The target was the HopJ type III effector protein from Sphingobacterium.

Target sequence: MKESELRTLLQAEVFQFSDVLDLVEREYTYIPTAFKNGAIENGKDENQGSARVLFLGYLHGLSKEDTLRLFGEYYVSVLNSPSGTDHQNIRQFIRYGWSAVSFEGDVLLEK

Starting nanobody, numbered sequentially along its chain: QVQLVESGGGLVQAGGSLRLSCAASGRLSRNAIMGWFRQAPGKEREFVAVVFLRTGNADYAHSVKGRFTISRDNAKNTVYLQMNSLKPEDTAVYYCAVRLPPGGLVGFQYWGQGTQVTVSS

Computed backbone of the complex, before any changes:
Amino acid sequence: MKESELRTLLQAEVFQFSDVLDLVEREYTYIPTAFKNGAIENGKDENQGSARVLFLGYLHGLSKEDTLRLFGEYYVSVLNSPSGTDHQNIRQFIRYGWSAVSFEGDVLLEK
Amino acid sequence: QVQLVESGGGLVQAGGSLRLSCAASGRLSRNAIMGWFRQAPGKEREFVAVVFLRTGNADYAHSVKGRFTISRDNAKNTVYLQMNSLKPEDTAVYYCAVRLPPGGLVGFQYWGQGTQVTVSS
Repeated sequence: MKESELRTLLQAEVFQFSDVLDLVEREYTYIPTAFKNGAIENGKDENQGSARVLFLGYLHGLSKEDTLRLFGEYYVSVLNSPSGTDHQNIRQFIRYGWSAVSFEGDVLLEK
Repeated sequence: QVQLVESGGGLVQAGGSLRLSCAASGRLSRNAIMGWFRQAPGKEREFVAVVFLRTGNADYAHSVKGRFTISRDNAKNTVYLQMNSLKPEDTAVYYCAVRLPPGGLVGFQYWGQGTQVTVSS
């Protein structure tokens, strides 16, 4: 089941961002969608890896922490560089969490 | 259509506690997110806490983390905000709000009328 695969992934000690995108591709139809996250407004052609991760977390009611882990190595990179300016969608989600995330439509539809 | 009714506000001394309740009328999707916001006079409304109704997972503003706890009782269509170690800067009107899926999760769509919390020094 789709929730079981996501739960299994989150229980793994290490996984990569590509593992999450592969799960999404297998289990969902992806629709490029504009979204807001913290102070960042993302168009439908911008940061669509973040759109997929954040929407997946929303669909499954995941905690802020579990959703952040779905960014894989990029979340680890942000944690190791707290003063950095890269990966702004990750940094914004760390700061503001779910209260500041919105989507203009459904990014993912179940197959 | 969802209507939200807050209760539990009042006057309390600094260091004290209050518990706010928000009862929702009507049927809520299990995928709804409910939350608390607050607005002090002359300031913009600010986020306090949210909870996913499906999972019970919660998220908090930094200024209240460790002092406030949001929880839900799906059988009663109610969320609570337990506020401990209250400070004068917590004085505000507290609003309950709900975000309903699907089709463009553009923010919180339904709001209560608010309940006043006043923390005296």

All structures and effects on binding reported here came from computation, not from experiment.

Changing the binder's Phe52 to Lys seemed, in the prediction, to diminish affinity greatly. In the starting design this CDR2 ring packed against the target's Tyr58, Gly61 and Trp98, whereas the variant could not be placed with confidence. A flexible, charged side chain was probably a poor replacement in such an aromatic site.

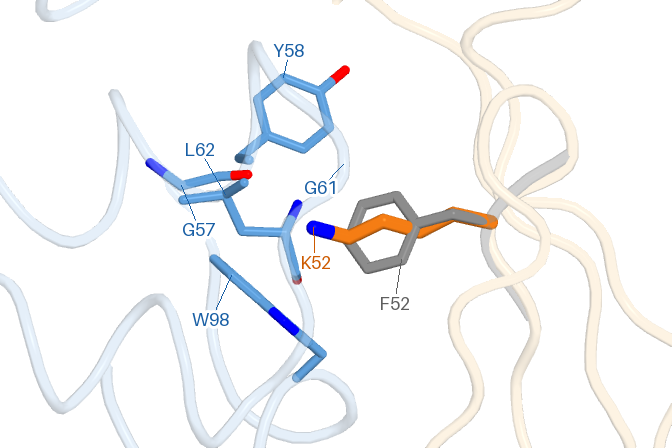
Phe52 (gray) to Lys (orange), overlaid on the earlier pose beside target Tyr58, Gly61 and Trp98 (blue). These views use one predicted model apiece and draw its polar contacts as dashes; some don't hold up in repeat predictions, and the text doesn't count them.

With Phe52 to Tyr, predicted binding deteriorated sharply from the starting design, and again no reliable pose emerged. Tyrosine adds only a hydroxyl, which suggested that the site had little room or no hydrogen-bond partner for it.

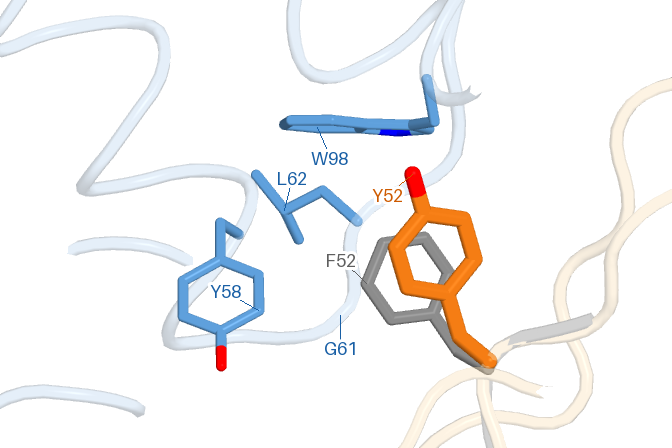
Phe52 to Tyr, overlaid on the earlier pose near target Tyr58, Gly61 and Trp98.

The design carrying Arg99 to Gln in CDR3 was predicted to bind more tightly and became the running best. Both side chains hydrogen-bonded to the backbone of target Val101, so that contact needed no positive charge. Meanwhile, binder Asp59 exchanged its hydrogen bond to the target's Trp98 backbone for packing against Lys64. These changes did not clearly explain the gain.

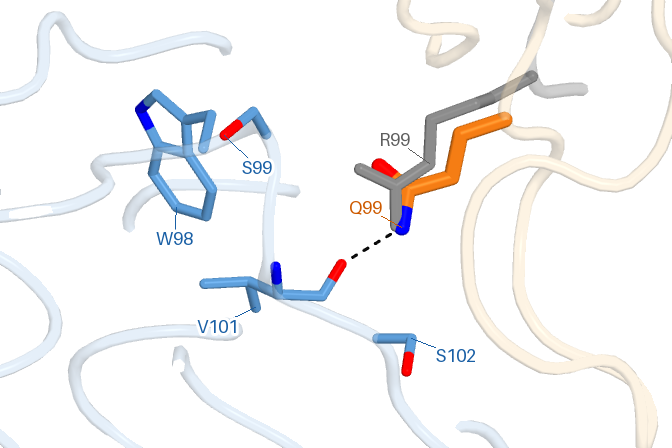
Arg99 to Gln, with target Trp98, Ser99, Val101 and Ser102.

When Ile33 to Tyr was introduced in CDR1, modelled affinity fell steeply. The isoleucine had rested against target Tyr58, but the variant had no dependable pose. A broad, rigid ring may have been too bulky there.

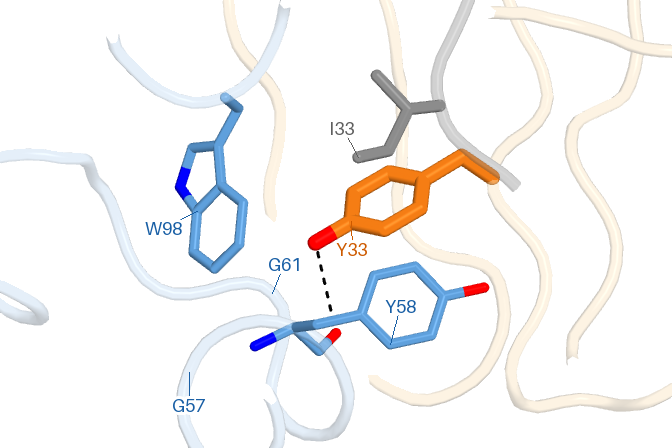
Ile33 to Tyr, with target Tyr58, Gly61 and Trp98.

The affinity predicted for Phe52 to Tyr, now combined with Gln99, trailed that of the running best by far. The pose was once more uncertain, so the CDR3 substitution had not made the hydroxyl acceptable.

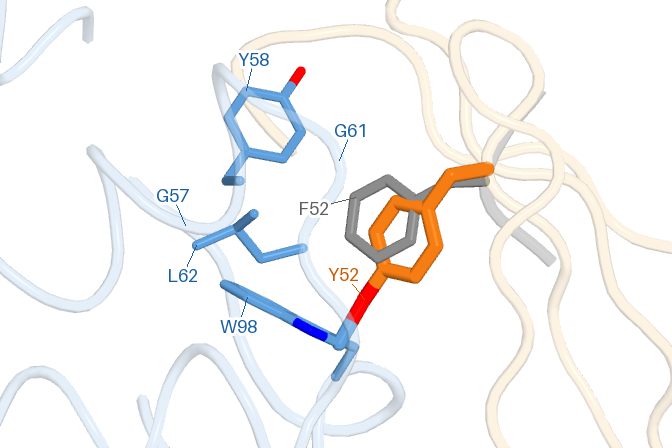
Phe52 to Tyr, with target Tyr58, Gly61, Leu62 and Trp98.

Asn57 to Tyr sent computed affinity far down. This CDR2 asparagine had hydrogen-bonded to the backbone of target Gly61 and packed against Ser63. The variant found no convincing placement, perhaps because a long aromatic side chain could not reproduce the amide's short reach.

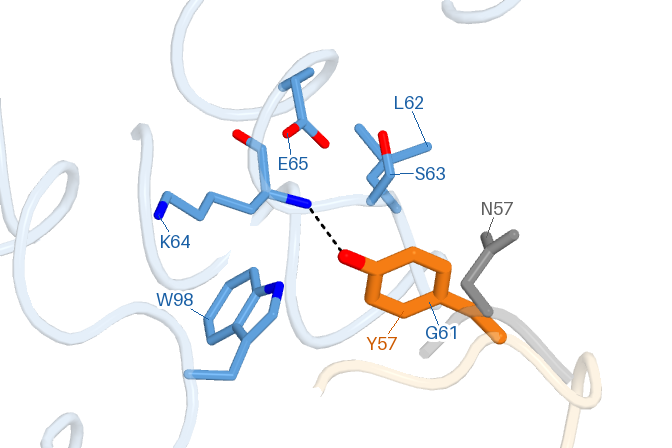
Asn57 to Tyr, with target Gly61, Leu62, Ser63 and Lys64.

Thr55 to Phe, also in CDR2, appeared to weaken predicted binding severely. Threonine had both packed against target Gly61 and hydrogen-bonded to its backbone. Phenylalanine is larger and lacks the hydroxyl, and either difference could explain why no trustworthy pose was found.

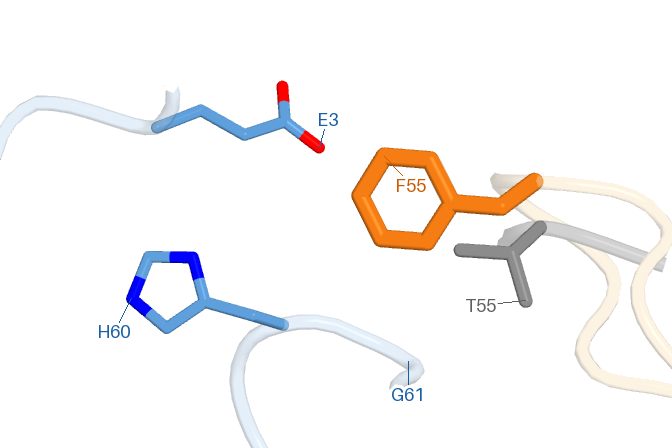
Thr55 to Phe, with target Glu3, His60 and Gly61.

With Ile33 to Met, predicted binding improved greatly, and this design became the running best. Where isoleucine had packed against target Tyr58, methionine packed against Trp98, and binder Asp59 recovered its hydrogen bond to that tryptophan's backbone. A slender, flexible hydrophobic chain could probably reach the indole without the crowding that a ring might cause.

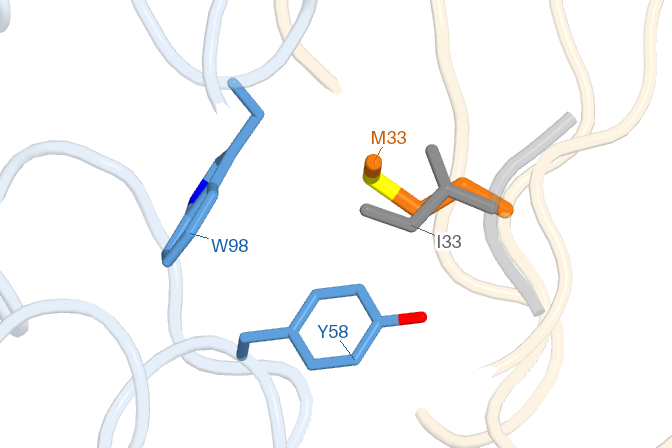
Ile33 to Met, with target Tyr58 and Trp98.

The Phe52 to Gly design was expected to bind far less tightly than the running best. Glycine left no side chain to meet target Tyr58, Gly61 and Trp98, and the pose was unresolved. Filling this space appeared to matter as much as keeping it nonpolar.

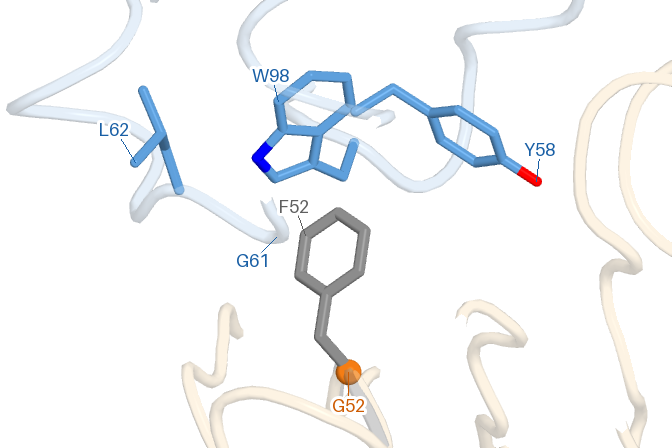
Phe52 to Gly, overlaid on the earlier pose near target Tyr58, Gly61 and Trp98.

When Leu100 to Gln was made in CDR3, modelled affinity rose, and the substitution was kept. The leucine's backbone had hydrogen-bonded to target Tyr58, which glutamine only grazed. Further along the loop, however, binder Gly104 gained a backbone-to-backbone hydrogen bond with target Phe103, and binder Leu105 packed against target Glu104. The benefit may therefore have come indirectly, from how the loop settled.

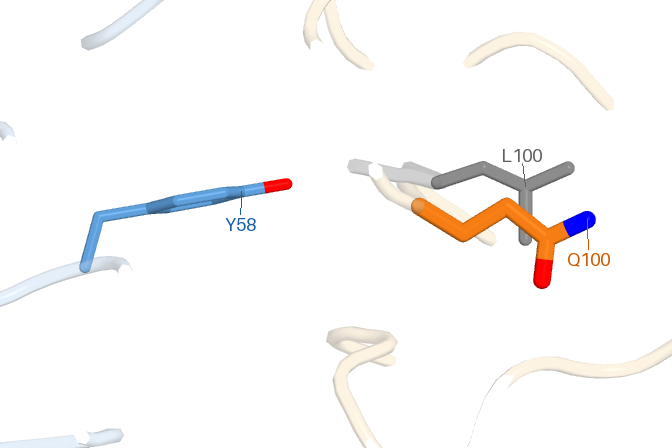
Leu100 to Gln, with target Tyr58.

The affinity computed for Arg54 to Glu in CDR2 fell short of the running best. Arginine had formed a salt bridge with target Glu3 and a hydrogen bond to the Leu59 backbone. Glutamate lost both and put a negative charge close to Glu3, making repulsion a likely cause. Binder Asn31 gained packing on target Leu59, but binder Gly104 lost its backbone bond.

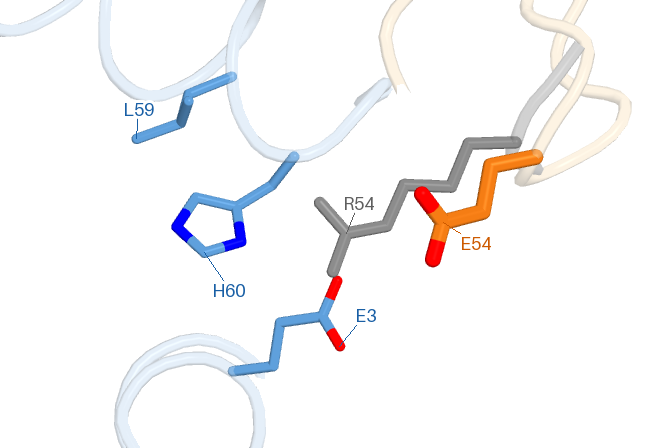
Arg54 to Glu, with target Glu3, Leu59 and His60.

Phe52 to Ile brought a large drop in predicted affinity. Isoleucine still packed against target Gly61 but reached neither Tyr58 nor Trp98. Binder Asp59 and Gly104 lost their hydrogen bonds and Asn57 lost packing on target Leu62, although binder Arg54 gained a bond to the target's His60 backbone. Hydrophobicity alone seemed insufficient without the ring's flat shape and reach.

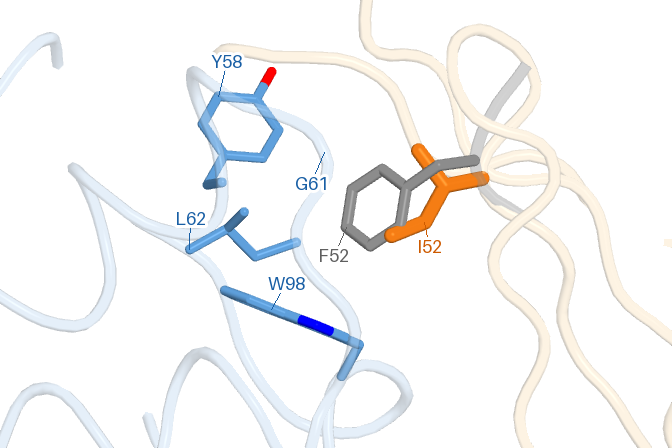
Phe52 to Ile, with target Tyr58, Gly61, Leu62 and Trp98.

Gly103 to Tyr in CDR3 seemed to enhance affinity in the model, giving a new running best. Glycine had only brushed target Phe103, whereas tyrosine packed against the target's Phe55, Tyr58, Gly105 and Asp106. Covering this unused, partly aromatic surface apparently outweighed the loss of binder Gln99's hydrogen bond to target Val101.

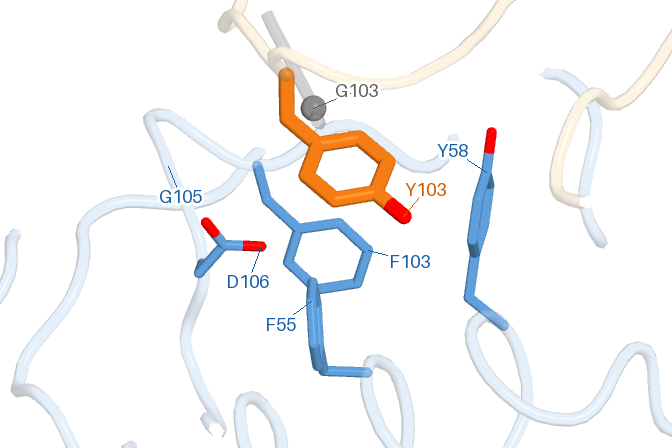
Gly103 to Tyr, with target Phe55, Tyr58, Phe103, Gly105 and Asp106.

With Leu105 to Val, predicted binding declined from the running best. This CDR3 leucine had packed against target Phe35, Lys36, Phe103 and Glu104, while its backbone hydrogen-bonded to Ser102. Valine made only glancing contact with Ser102, Phe103 and Glu104, probably because it was too short to span the patch.

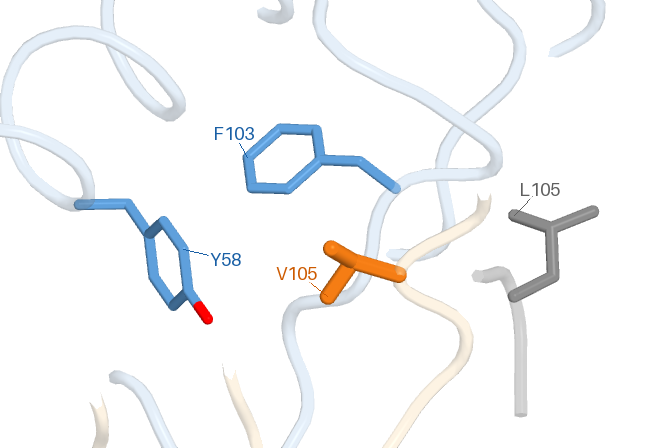
Leu105 to Val, with the earlier binder overlaid on the new pose near target Tyr58 and Phe103.

The Arg54 to Gln design was predicted to bind about as well as the running best, which was retained. Glutamine gave up the salt bridge to target Glu3 but preserved the hydrogen bond to the Leu59 backbone and the packing on His60. Binder Gln99 also regained its bond to target Val101. Taken with the glutamate result, this suggested that the salt bridge was dispensable, provided the side chain could donate a hydrogen bond and was not negative.

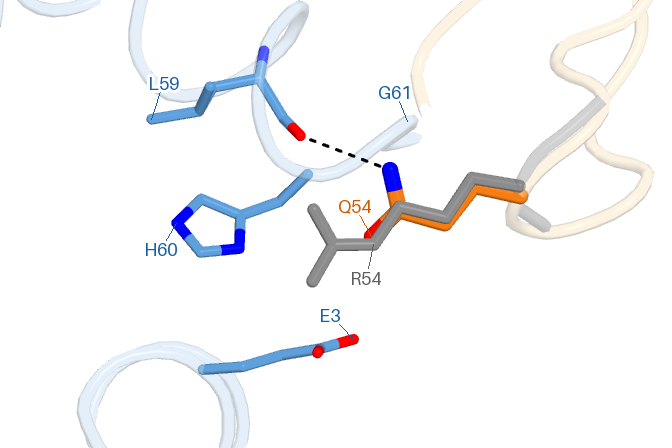
Arg54 to Gln, with target Glu3, Leu59, His60 and Gly61.

When Gln100 to Ile was introduced, modelled affinity fell a long way. Glutamine had hardly met target Tyr58, and isoleucine made no consistent contact, so direct interactions explained little. However, binder Tyr103 lost its packing on target Phe55 and Gly105, and binder Leu105 lost contact with target Lys36. Since glutamine had also outperformed leucine, a branched hydrophobic residue here may have favored a less suitable loop shape.

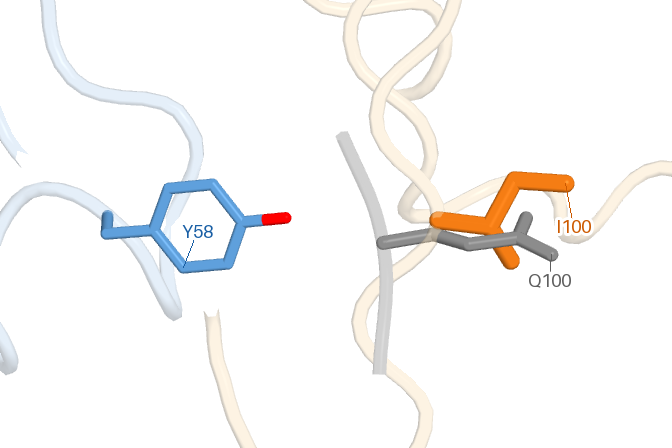
Gln100 to Ile, with target Tyr58.

The affinity predicted for Gln99 to Arg, a return to the original residue, lay below that of the running best. Glutamine had by now come to pack against target Tyr58 and hydrogen-bond to it through its own backbone. Arginine bonded to the target's Val101 backbone instead, and the pose shifted. Binder Tyr103 came away from target Phe55, Tyr58 and Gly105, while binder Leu105 moved onto the first two and gained a backbone bond with target Phe103. Glutamine thus seemed more compatible with keeping Tyr103 seated.

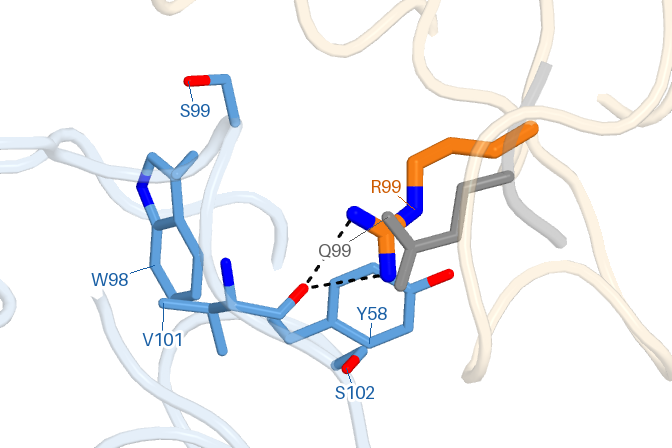
Gln99 to Arg, with target Tyr58, Trp98 and Val101.

Leu105 to Ala lowered computed affinity. Alanine's backbone hydrogen-bonded to target Lys36 and Ser102, but of leucine's packing only the contact with Glu104 survived. Binder Tyr103 added packing on target Phe103, which apparently did not compensate. As with valine, the side chain was probably too short.

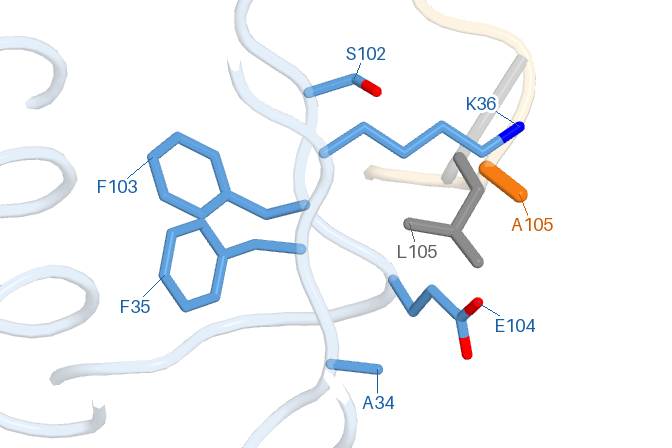
Leu105 to Ala, with target Phe35, Lys36, Ser102, Phe103 and Glu104.

The best design overall combined Ile33 to Met, Arg99 to Gln, Leu100 to Gln and Gly103 to Tyr. It had a confidently modelled interface and was predicted to bind far better than the starting nanobody.

Final sequence: QVQLVESGGGLVQAGGSLRLSCAASGRLSRNAMMGWFRQAPGKEREFVAVVFLRTGNADYAHSVKGRFTISRDNAKNTVYLQMNSLKPEDTAVYYCAVQQPPYGLVGFQYWGQGTQVTVSS

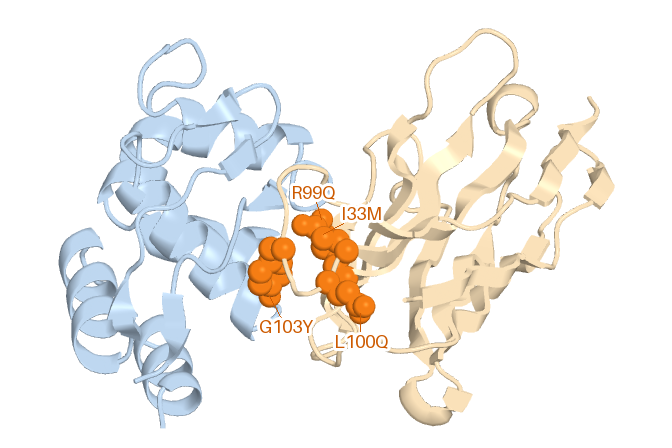
The final complex, with the target in pale blue, the binder in pale orange and the substituted side chains as orange spheres.

Against this target, the predictions favored close, nonpolar packing around its Tyr58 and Trp98, supplied by phenylalanine at binder position 52 and a flexible methionine at 33. They favored small polar residues, Thr55 and Asn57, bonding to the target's Gly61 backbone, and either arginine or glutamine at binder position 54. In CDR3, they favored glutamines at 99 and 100, a tyrosine at 103 covering target Phe55 and Tyr58, and a leucine at 105 long enough to reach target Phe35 and Phe103. Binder Phe47, Asp59, Gly104 and Phe108 also made contacts, but were never varied.

The predictions argued against every replacement tried for binder Phe52, even tyrosine, and against aromatic rings at binder positions 33, 55 and 57. They also disfavored a negative charge facing target Glu3 and, in the binder's CDR3, arginine at 99, leucine or isoleucine at 100, and shorter side chains at 105.